User: The target is a DUF2599 domain-containing protein from Catenibacterium: MDMLKASIKTYTYNEYFKSVKWITRKGVVSLSITPTSKLYGRTYNNANVLAVHAATAWSLLYKKHKSSSKWKNTASLEAQFNCHVIFAGPNKTPWNIEPHRTETNWAIVVKNFCNP

The starting binder is a nanobody: QVQLVESGGGSVQAGGSLRLSCAASGNTFSINVMGWFRQGPGKEREGVASIVTRVGITYYTDSVKGRFTISQDNAKNTIYLQMNSLKPEDTAMYFCAGAQYMYRNVLPVANYDYWGRGTQVTVSS

This is the structural model for those sequences.
């Protein structure tokens, strides 16, 4: 796995993300993410390749937005993000990740459809 | 190209048990959720049980909780439905289904992209 990850060409922030915006809906703050097809599982047809792109895109997202006063609960946000990459894909965009959520357990995040 | 093949249907007396199998073949990367559905005579197809294959999380419709168990063997790309304490109202054609993505619920028919041909389960009183 590590050798495969090292050989995969990754992309820039703007190549992974069409739009990333802070929004508020009924008092709930979300980081609303519209990905490009470079974050869709079906683009690669390989789970290990998708995982490398997801990790790279997460790092770029984190670096750009972590200083916002709205950013909190980083581990939960990462789980929410990865859940959307795998289970939401193009079928539900934008992907909304919500800083007020504290859940980090992968199975619970997935069971609650990426917004525990 | 995904193919889903069900087996294990048949006839049993009320109170009996059956175990259904569904084998997935082809591009199984595109399957993150699998489920069992049923359609009784004159009824709409309904979700029975679903499993998130990479994680193992299960969901059940209320009428089968405690009686039916969905499980998986990832090495064989196969899911199972163990049906215990069967009732005449469980009589239906049972279908295996698969999906890459999920949205808010994994029991609705509309969530699923791939379907098997079905296997008949008949429960006599």
């Amino acid at each position: 796995m590590d050798m495969l990850k090292a050989s995969i060409k990754t992309y820039t922030y703007n190549e992974y993300f069409k739009s990333v915006k802070w929004i508020t809906r009924k008092g709930v703050v979300s980081l609303s993410i519209t990905p490009t097809s470079k974050l869709y599982g079906r683009t690669y047809n390989n789970a290990n390749v998708l995982a490398v792109h997801a990790a790279t895109a997460w790092s770029l997202l984190y670096k750009k937005h972590k200083s916002s006063s709205k950013w909190k609960n980083t581990a939960s946000l990462e789980a929410q993000f990865n859940c959307h990459v795998i289970f939401a894909g193009p079928n539900k965009t934008p992907w909304n990740i919500e800083p007020h959520r504290t859940e980090t357990n992968w199975a619970i995040v997935v069971k609650n459809f990426c917004n525990p | 190209q995904v193919q889903l093949v069900e087996s294990g249907g048949g006839s049993v007396q009320a109170g009996g048990s059956l175990r259904l199998s569904c084998a997935a073949s082809g591009n199984t990367f595109s399957i993150n959720v699998m489920g069992w559905f049923r359609q009784g005579p004159g009824k709409e197809r309904e979700g029975v049980a679903s499993i998130v294959t990479r994680v193992g999380i299960t969901y059940y419709t209320d009428s089968v909780k405690g009686r039916f168990t969905i499980s998986q063997d990832n090495a064989k790309n196969t899911i199972y439905l163990q049906m215990n304490s069967l009732k005449p109202e469980d009589t239906a054609m049972y279908f295996c289904a698969g999906a890459q993505y999920m949205y808010r619920n994994v029991l609705p028919v509309a969530n699923y992209d791939y379907w098997g041909r079905g296997t008949q389960v008949t429960v006599s009183s």

How does it sit?

Advisor: Nothing here is synthesized or tested; all structures and binding effects are predictions. Numbering runs sequentially along each chain, without an antibody scheme. In CDR1, Phe29 lies against the target's Asn45, Asn46 and Ala47. In CDR2, Val55 and Ile57 rest on the target helix bearing Ala107, Val110 and Lys111. In CDR3, Tyr101 covers the target from Ile86 to Asn91, while Met102 forms a backbone hydrogen bond with the target's Phe87. Each round edits the template, the best binder so far.

User: Would Val52Ser with Tyr103Phe make binding worse or better?

Advisor: Far worse, the prediction says. Val52 touches the target's Phe87 and Tyr103 its Lys92, but the variant cannot be placed reliably. Serine may be too small and polar beside Phe87, though the lost tyrosine hydroxyl could also matter.

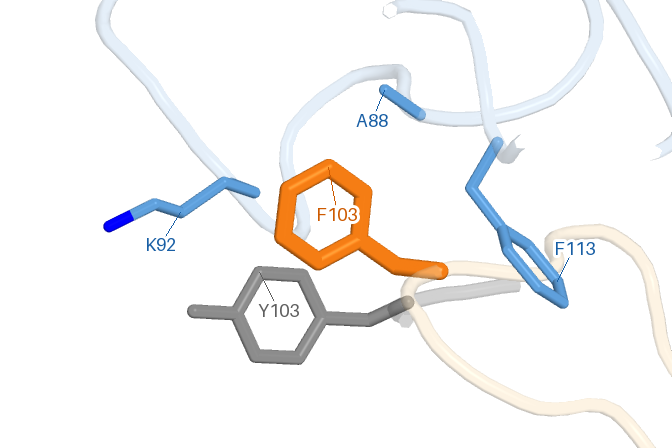
Tyr103Phe near the target's Ala88, Lys92 and Phe113, with the old side chain gray, the new orange and target residues blue. Here and below, any dashes link polar atoms that lie close in one sampled model; some don't hold up in repeat predictions, and the text doesn't count them.

User: Do Phe29Gly and Val106Ile leave binding intact?

Advisor: No, they are predicted to impair it. Without a ring, Gly29 only grazes the target's Asn45 and Ala47, probably leaving that surface uncovered. Ile106 loses valine's faint touch on the target's Phe113, and the binder's Tyr59 and Tyr103 lose packing too.

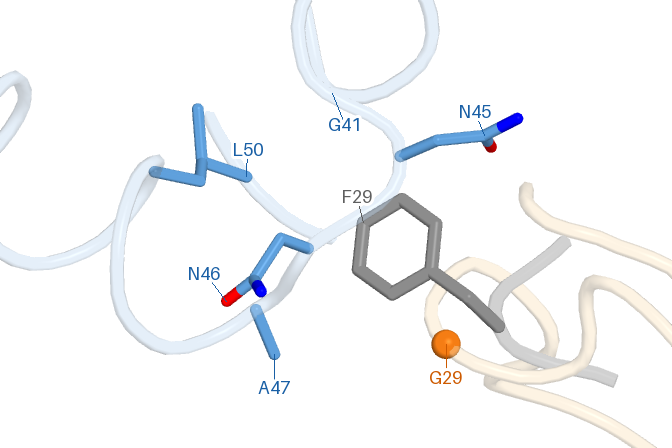
Phe29Gly beside the target's Asn45, Asn46 and Ala47.

User: Verdict on Ser30Arg with Arg54Asp?

Advisor: Beneficial, as modelled, so both enter the template. Neither old residue holds a lasting contact. Arg30 now lies along the target's Arg42 and hydrogen-bonds to the backbone of Arg42 and Tyr44, as suits a long hydrogen-bond donor. Asp54 merely brushes the target's Trp106, so arginine seems the likelier contributor, although the binder's Asn27 loses its bond to the target's Asn45.

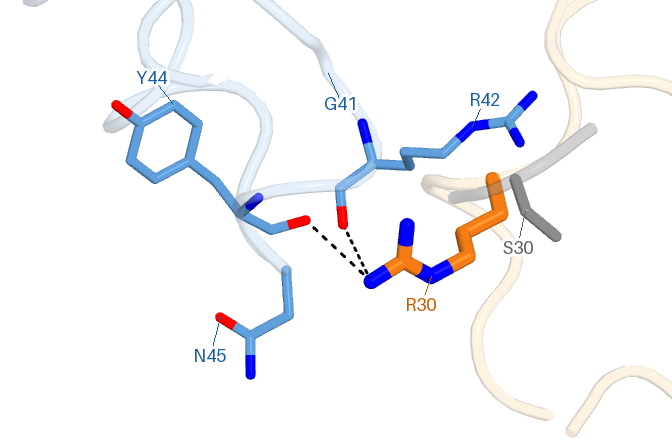
Ser30Arg near the target's Arg42, Tyr44 and Asn45.

User: If the template acquires Arg30Ser and Met102Phe, which way does binding move?

Advisor: Downward, by prediction. Serine gives up arginine's backbone bonds, a plausible cause. Phe102 keeps the hydrogen bond to the target's Phe87 and the contacts with Phe87 and Phe113, but loses Val110, which the binder's Val55 picks up.

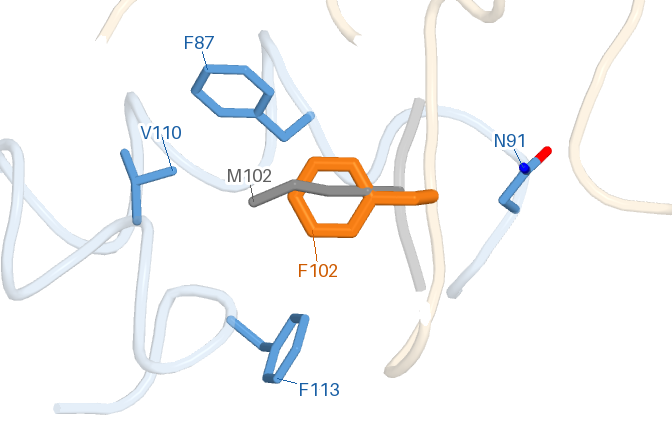
Met102Phe among the target's Phe87, Val110 and Phe113.

User: Do Asn32Asp and Tyr101Phe improve binding, or are they a liability?

Advisor: A large predicted liability. In the template, Asn32 hydrogen-bonds to the backbone of the target's Ile86, and Tyr101 to that of Gly41 and Arg42. Both edits remove side-chain donors, which may explain why no convincing complex emerges.

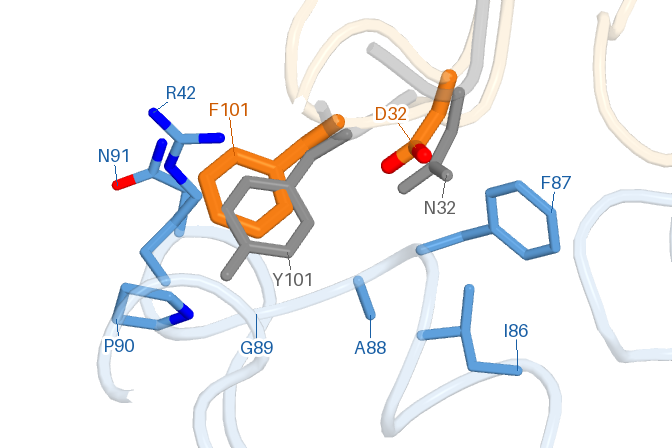
Tyr101Phe and Asn32Asp near the target's Arg42, Ile86 and Phe87.

User: Would Asp54Lys with Tyr101Ser bind worse or better?

Advisor: Much worse in the model, with no dependable placement. Asp54 has little contact to lose, whereas Tyr101 spans the target's Arg42 and Ile86 through Asn91. Serine keeps a hydroxyl but presumably lacks the ring's reach and breadth.

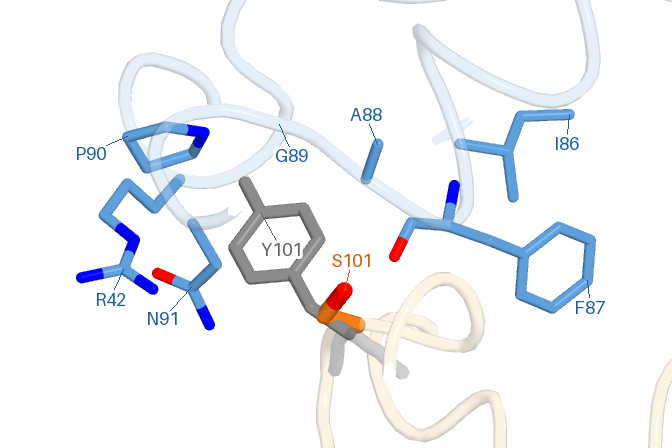
Tyr101Ser laid onto the template's pose, near the target's Arg42, Phe87 and Pro90.

User: Does binding survive Ile57Tyr and Tyr103Gly?

Advisor: No, it is predicted to suffer badly, and the binding mode becomes uncertain. Ile57 fits against the target's Ala107, Val110 and Lys111, where tyrosine may be too bulky. Glycine also removes the ring that meets the target's Lys92.

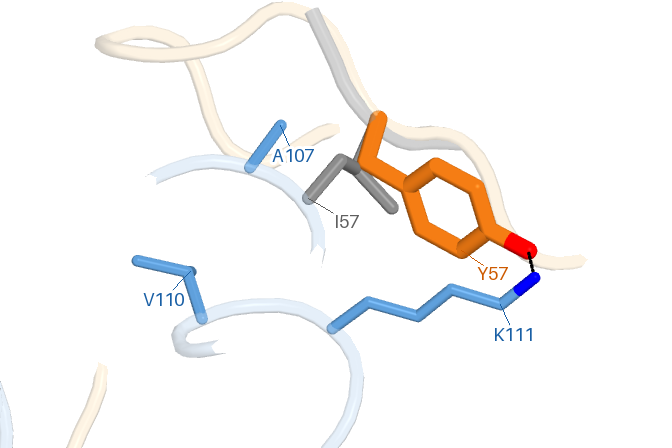
Ile57Tyr by the target's Ala107, Val110 and Lys111.

User: Your verdict on Asn32Tyr with Tyr101Thr?

Advisor: Strongly detrimental, as computed. With no trustworthy structure, the reasons are guesses: tyrosine may crowd Asn32's spot beside the target's Ile86 and Phe87, and threonine is probably too short to replace Tyr101.

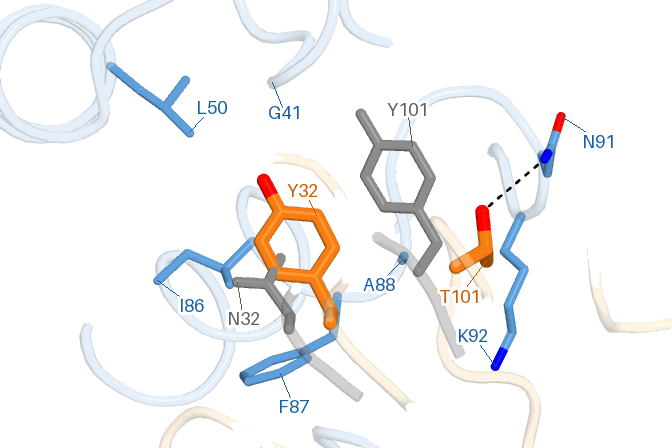
Tyr101Thr and Asn32Tyr near the target's Gly41, Ile86 and Phe87.

User: Where would Phe29Val and Tyr101Leu take binding?

Advisor: Sharply downward, the model suggests, again without a settled pose. Both remain hydrophobic, but valine offers less surface to the target's Asn45 through Ala47, and leucine cannot make Tyr101's side-chain hydrogen bonds. Greasiness alone seems insufficient.

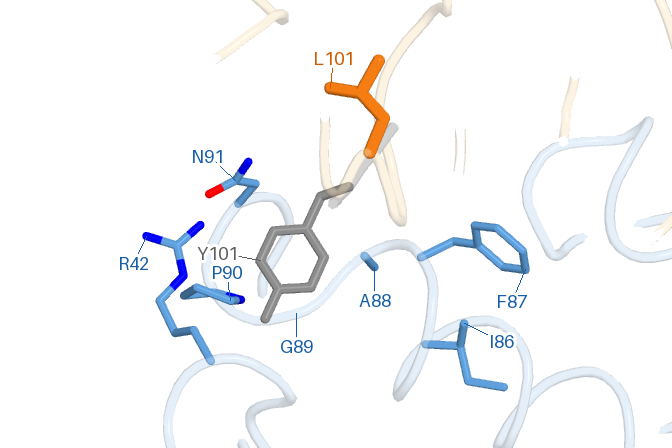
Tyr101Leu laid onto the template's pose, near the target's Arg42, Phe87 and Pro90.

User: Are Phe29Tyr and Arg30Asn an improvement or a liability?

Advisor: A predicted liability. Tyr29 retains only the target's Asn45, and the shorter Asn30 just skims Gly41 and Arg42. Arginine's backbone bonds disappear along with Tyr101's, suggesting that these binder residues support each other.

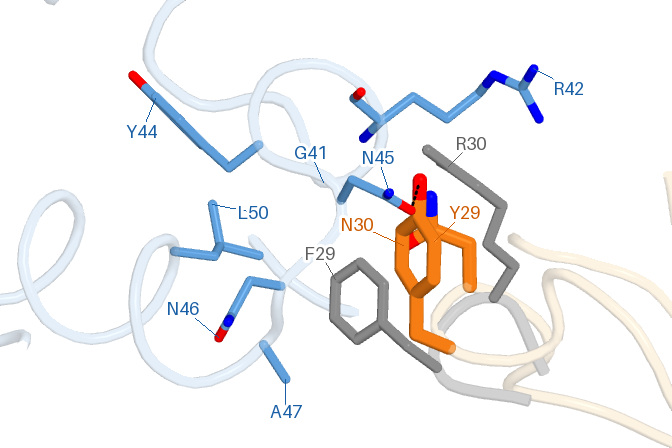
Phe29Tyr and Arg30Asn near the target's Gly41, Arg42 and Asn45.

User: Would Phe29Tyr with Tyr59Trp be worse or better?

Advisor: Better, by prediction, and both join the template. With Arg30 present, Tyr29 keeps phenylalanine's contacts, adds the target's Gly41 and Tyr44, and hydrogen-bonds to the Gly41 backbone. Trp59 trades a bond to the target's Lys111 backbone for packing against that residue, and still meets Phe113. The binder's Val52 also reaches the target's Val110. Either edit could contribute.

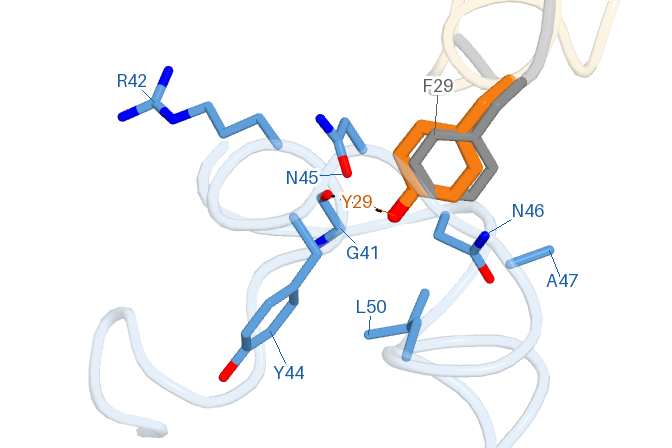
Phe29Tyr near the target's Gly41, Tyr44 and Asn45.

User: Is binding left intact by Ile57Val and Tyr101Phe?

Advisor: No, predicted binding weakens. The smaller Val57 loses the target's Val110. Phe101 still covers the target's Phe87 through Pro90 but loses Ile86 and, lacking a hydroxyl, the bonds to Gly41 and Arg42. The binder's Tyr29 and Arg30 also lose some hold, and a new bond from its Thr58 to the target's Lys111 apparently cannot compensate.

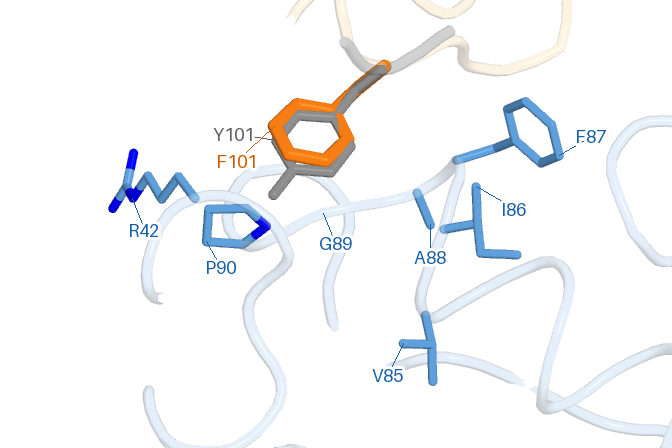
Tyr101Phe near the target's Arg42, Ile86 and Phe87.

User: What is the verdict on Asp54Ser with Met102Leu?

Advisor: Beneficial in the model, so the template takes both. Ser54 lightly touches the target's Phe87, where Asp54 has no lasting contact. Leu102 keeps the backbone bond and still meets the target's Phe87 and Phe113, but not Val110. The binder's Gln100 and Tyr101 gain contact with the target's Arg42, while its Asn32 and Tyr101 let go of Ile86. These trades don't clearly explain the gain.

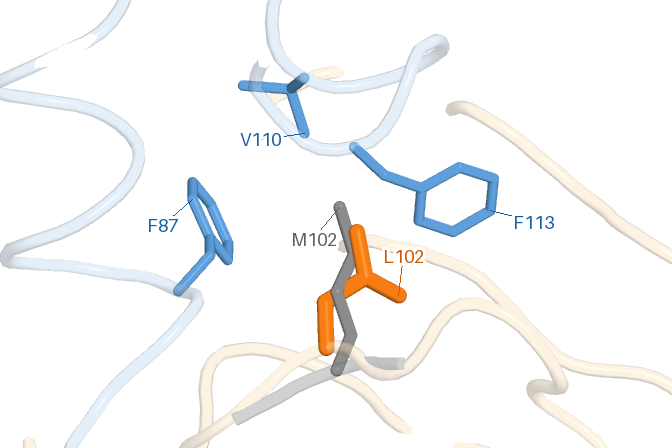
Met102Leu among the target's Phe87, Val110 and Phe113.

User: Which direction does binding go with Tyr29Arg and Arg30His?

Advisor: Far downward, as predicted. Tyr29 touches the target's Gly41, Tyr44 through Ala47, and Leu50; Arg29 engages only Asn45. His30 still meets the target's Arg42 but makes neither backbone bond, and Tyr101 loses its bonds too. The network seems to unravel together.

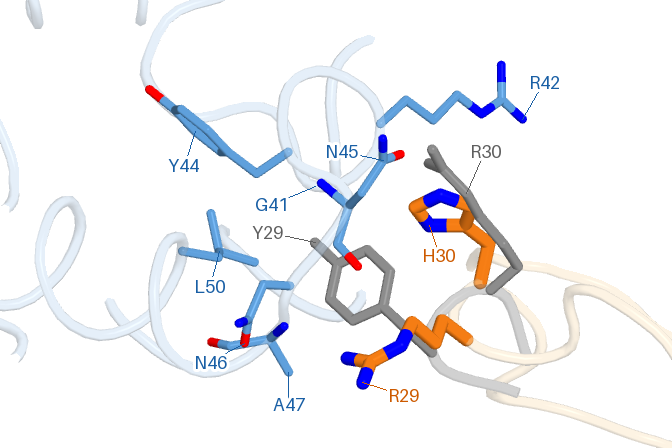
Tyr29Arg and Arg30His near the target's Gly41, Arg42 and Asn45.

User: Do Tyr29Phe and Arg104Met help, or are they a liability?

Advisor: They are expected to be a liability. Phe29 keeps the target's Tyr44 through Ala47 but loses Leu50 and the Gly41 bond. Met104 touches the target's Phe113 as arginine does. Arg30 gains a bond to the target's Asn45 and Tyr101 regains Ile86, so the missing hydroxyl is the likelier cause, though the lost charge may count.

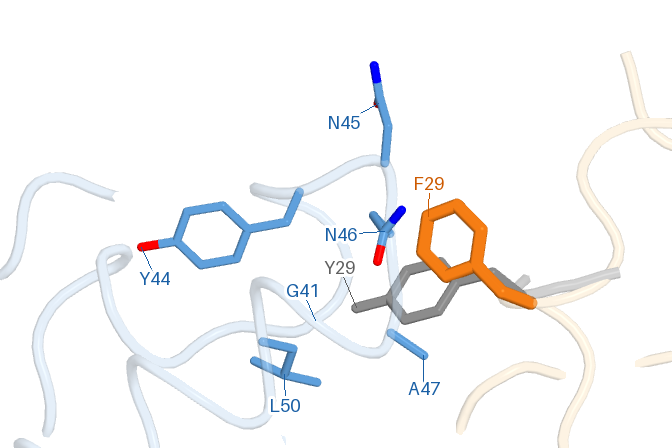
Tyr29Phe near the target's Gly41, Tyr44 and Leu50.

User: Which design comes out best?

Advisor: The one carrying Phe29Tyr, Ser30Arg, Arg54Ser, Tyr59Trp and Met102Leu, with a confidently modelled interface and far better predicted binding than the start: QVQLVESGGGSVQAGGSLRLSCAASGNTYRINVMGWFRQGPGKEREGVASIVTSVGITWYTDSVKGRFTISQDNAKNTIYLQMNSLKPEDTAMYFCAGAQYLYRNVLPVANYDYWGRGTQVTVSS

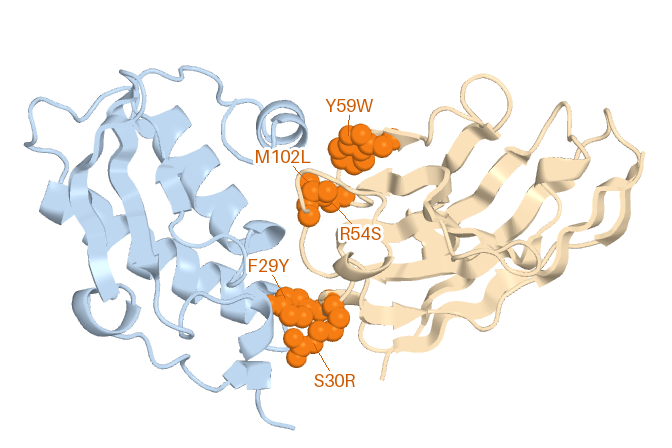
The final complex, with the target pale blue, the binder pale orange and side chains that differ from the start as orange spheres.

User: So what does this target want from a binder?

Advisor: The predictions favor side chains that donate hydrogen bonds to the target's backbone at Gly41, Arg42 and Tyr44. Binder Tyr29, Arg30 and Tyr101 do this, apparently as a team, while the tyrosine rings cover broad surfaces. They also favor leucine at binder position 102, against the target's Phe87 and Phe113, with Val52 beside Phe87, Ile57 on the helix, Trp59 against Phe113 and Tyr103 at Asn91 and Lys92.

They disfavor shortening Arg30, stripping the ring or hydroxyl from binder positions 29 and 101, resizing Ile57, and putting aspartate or tyrosine in place of Asn32. Since every edit comes paired with another, each single-position preference remains an inference.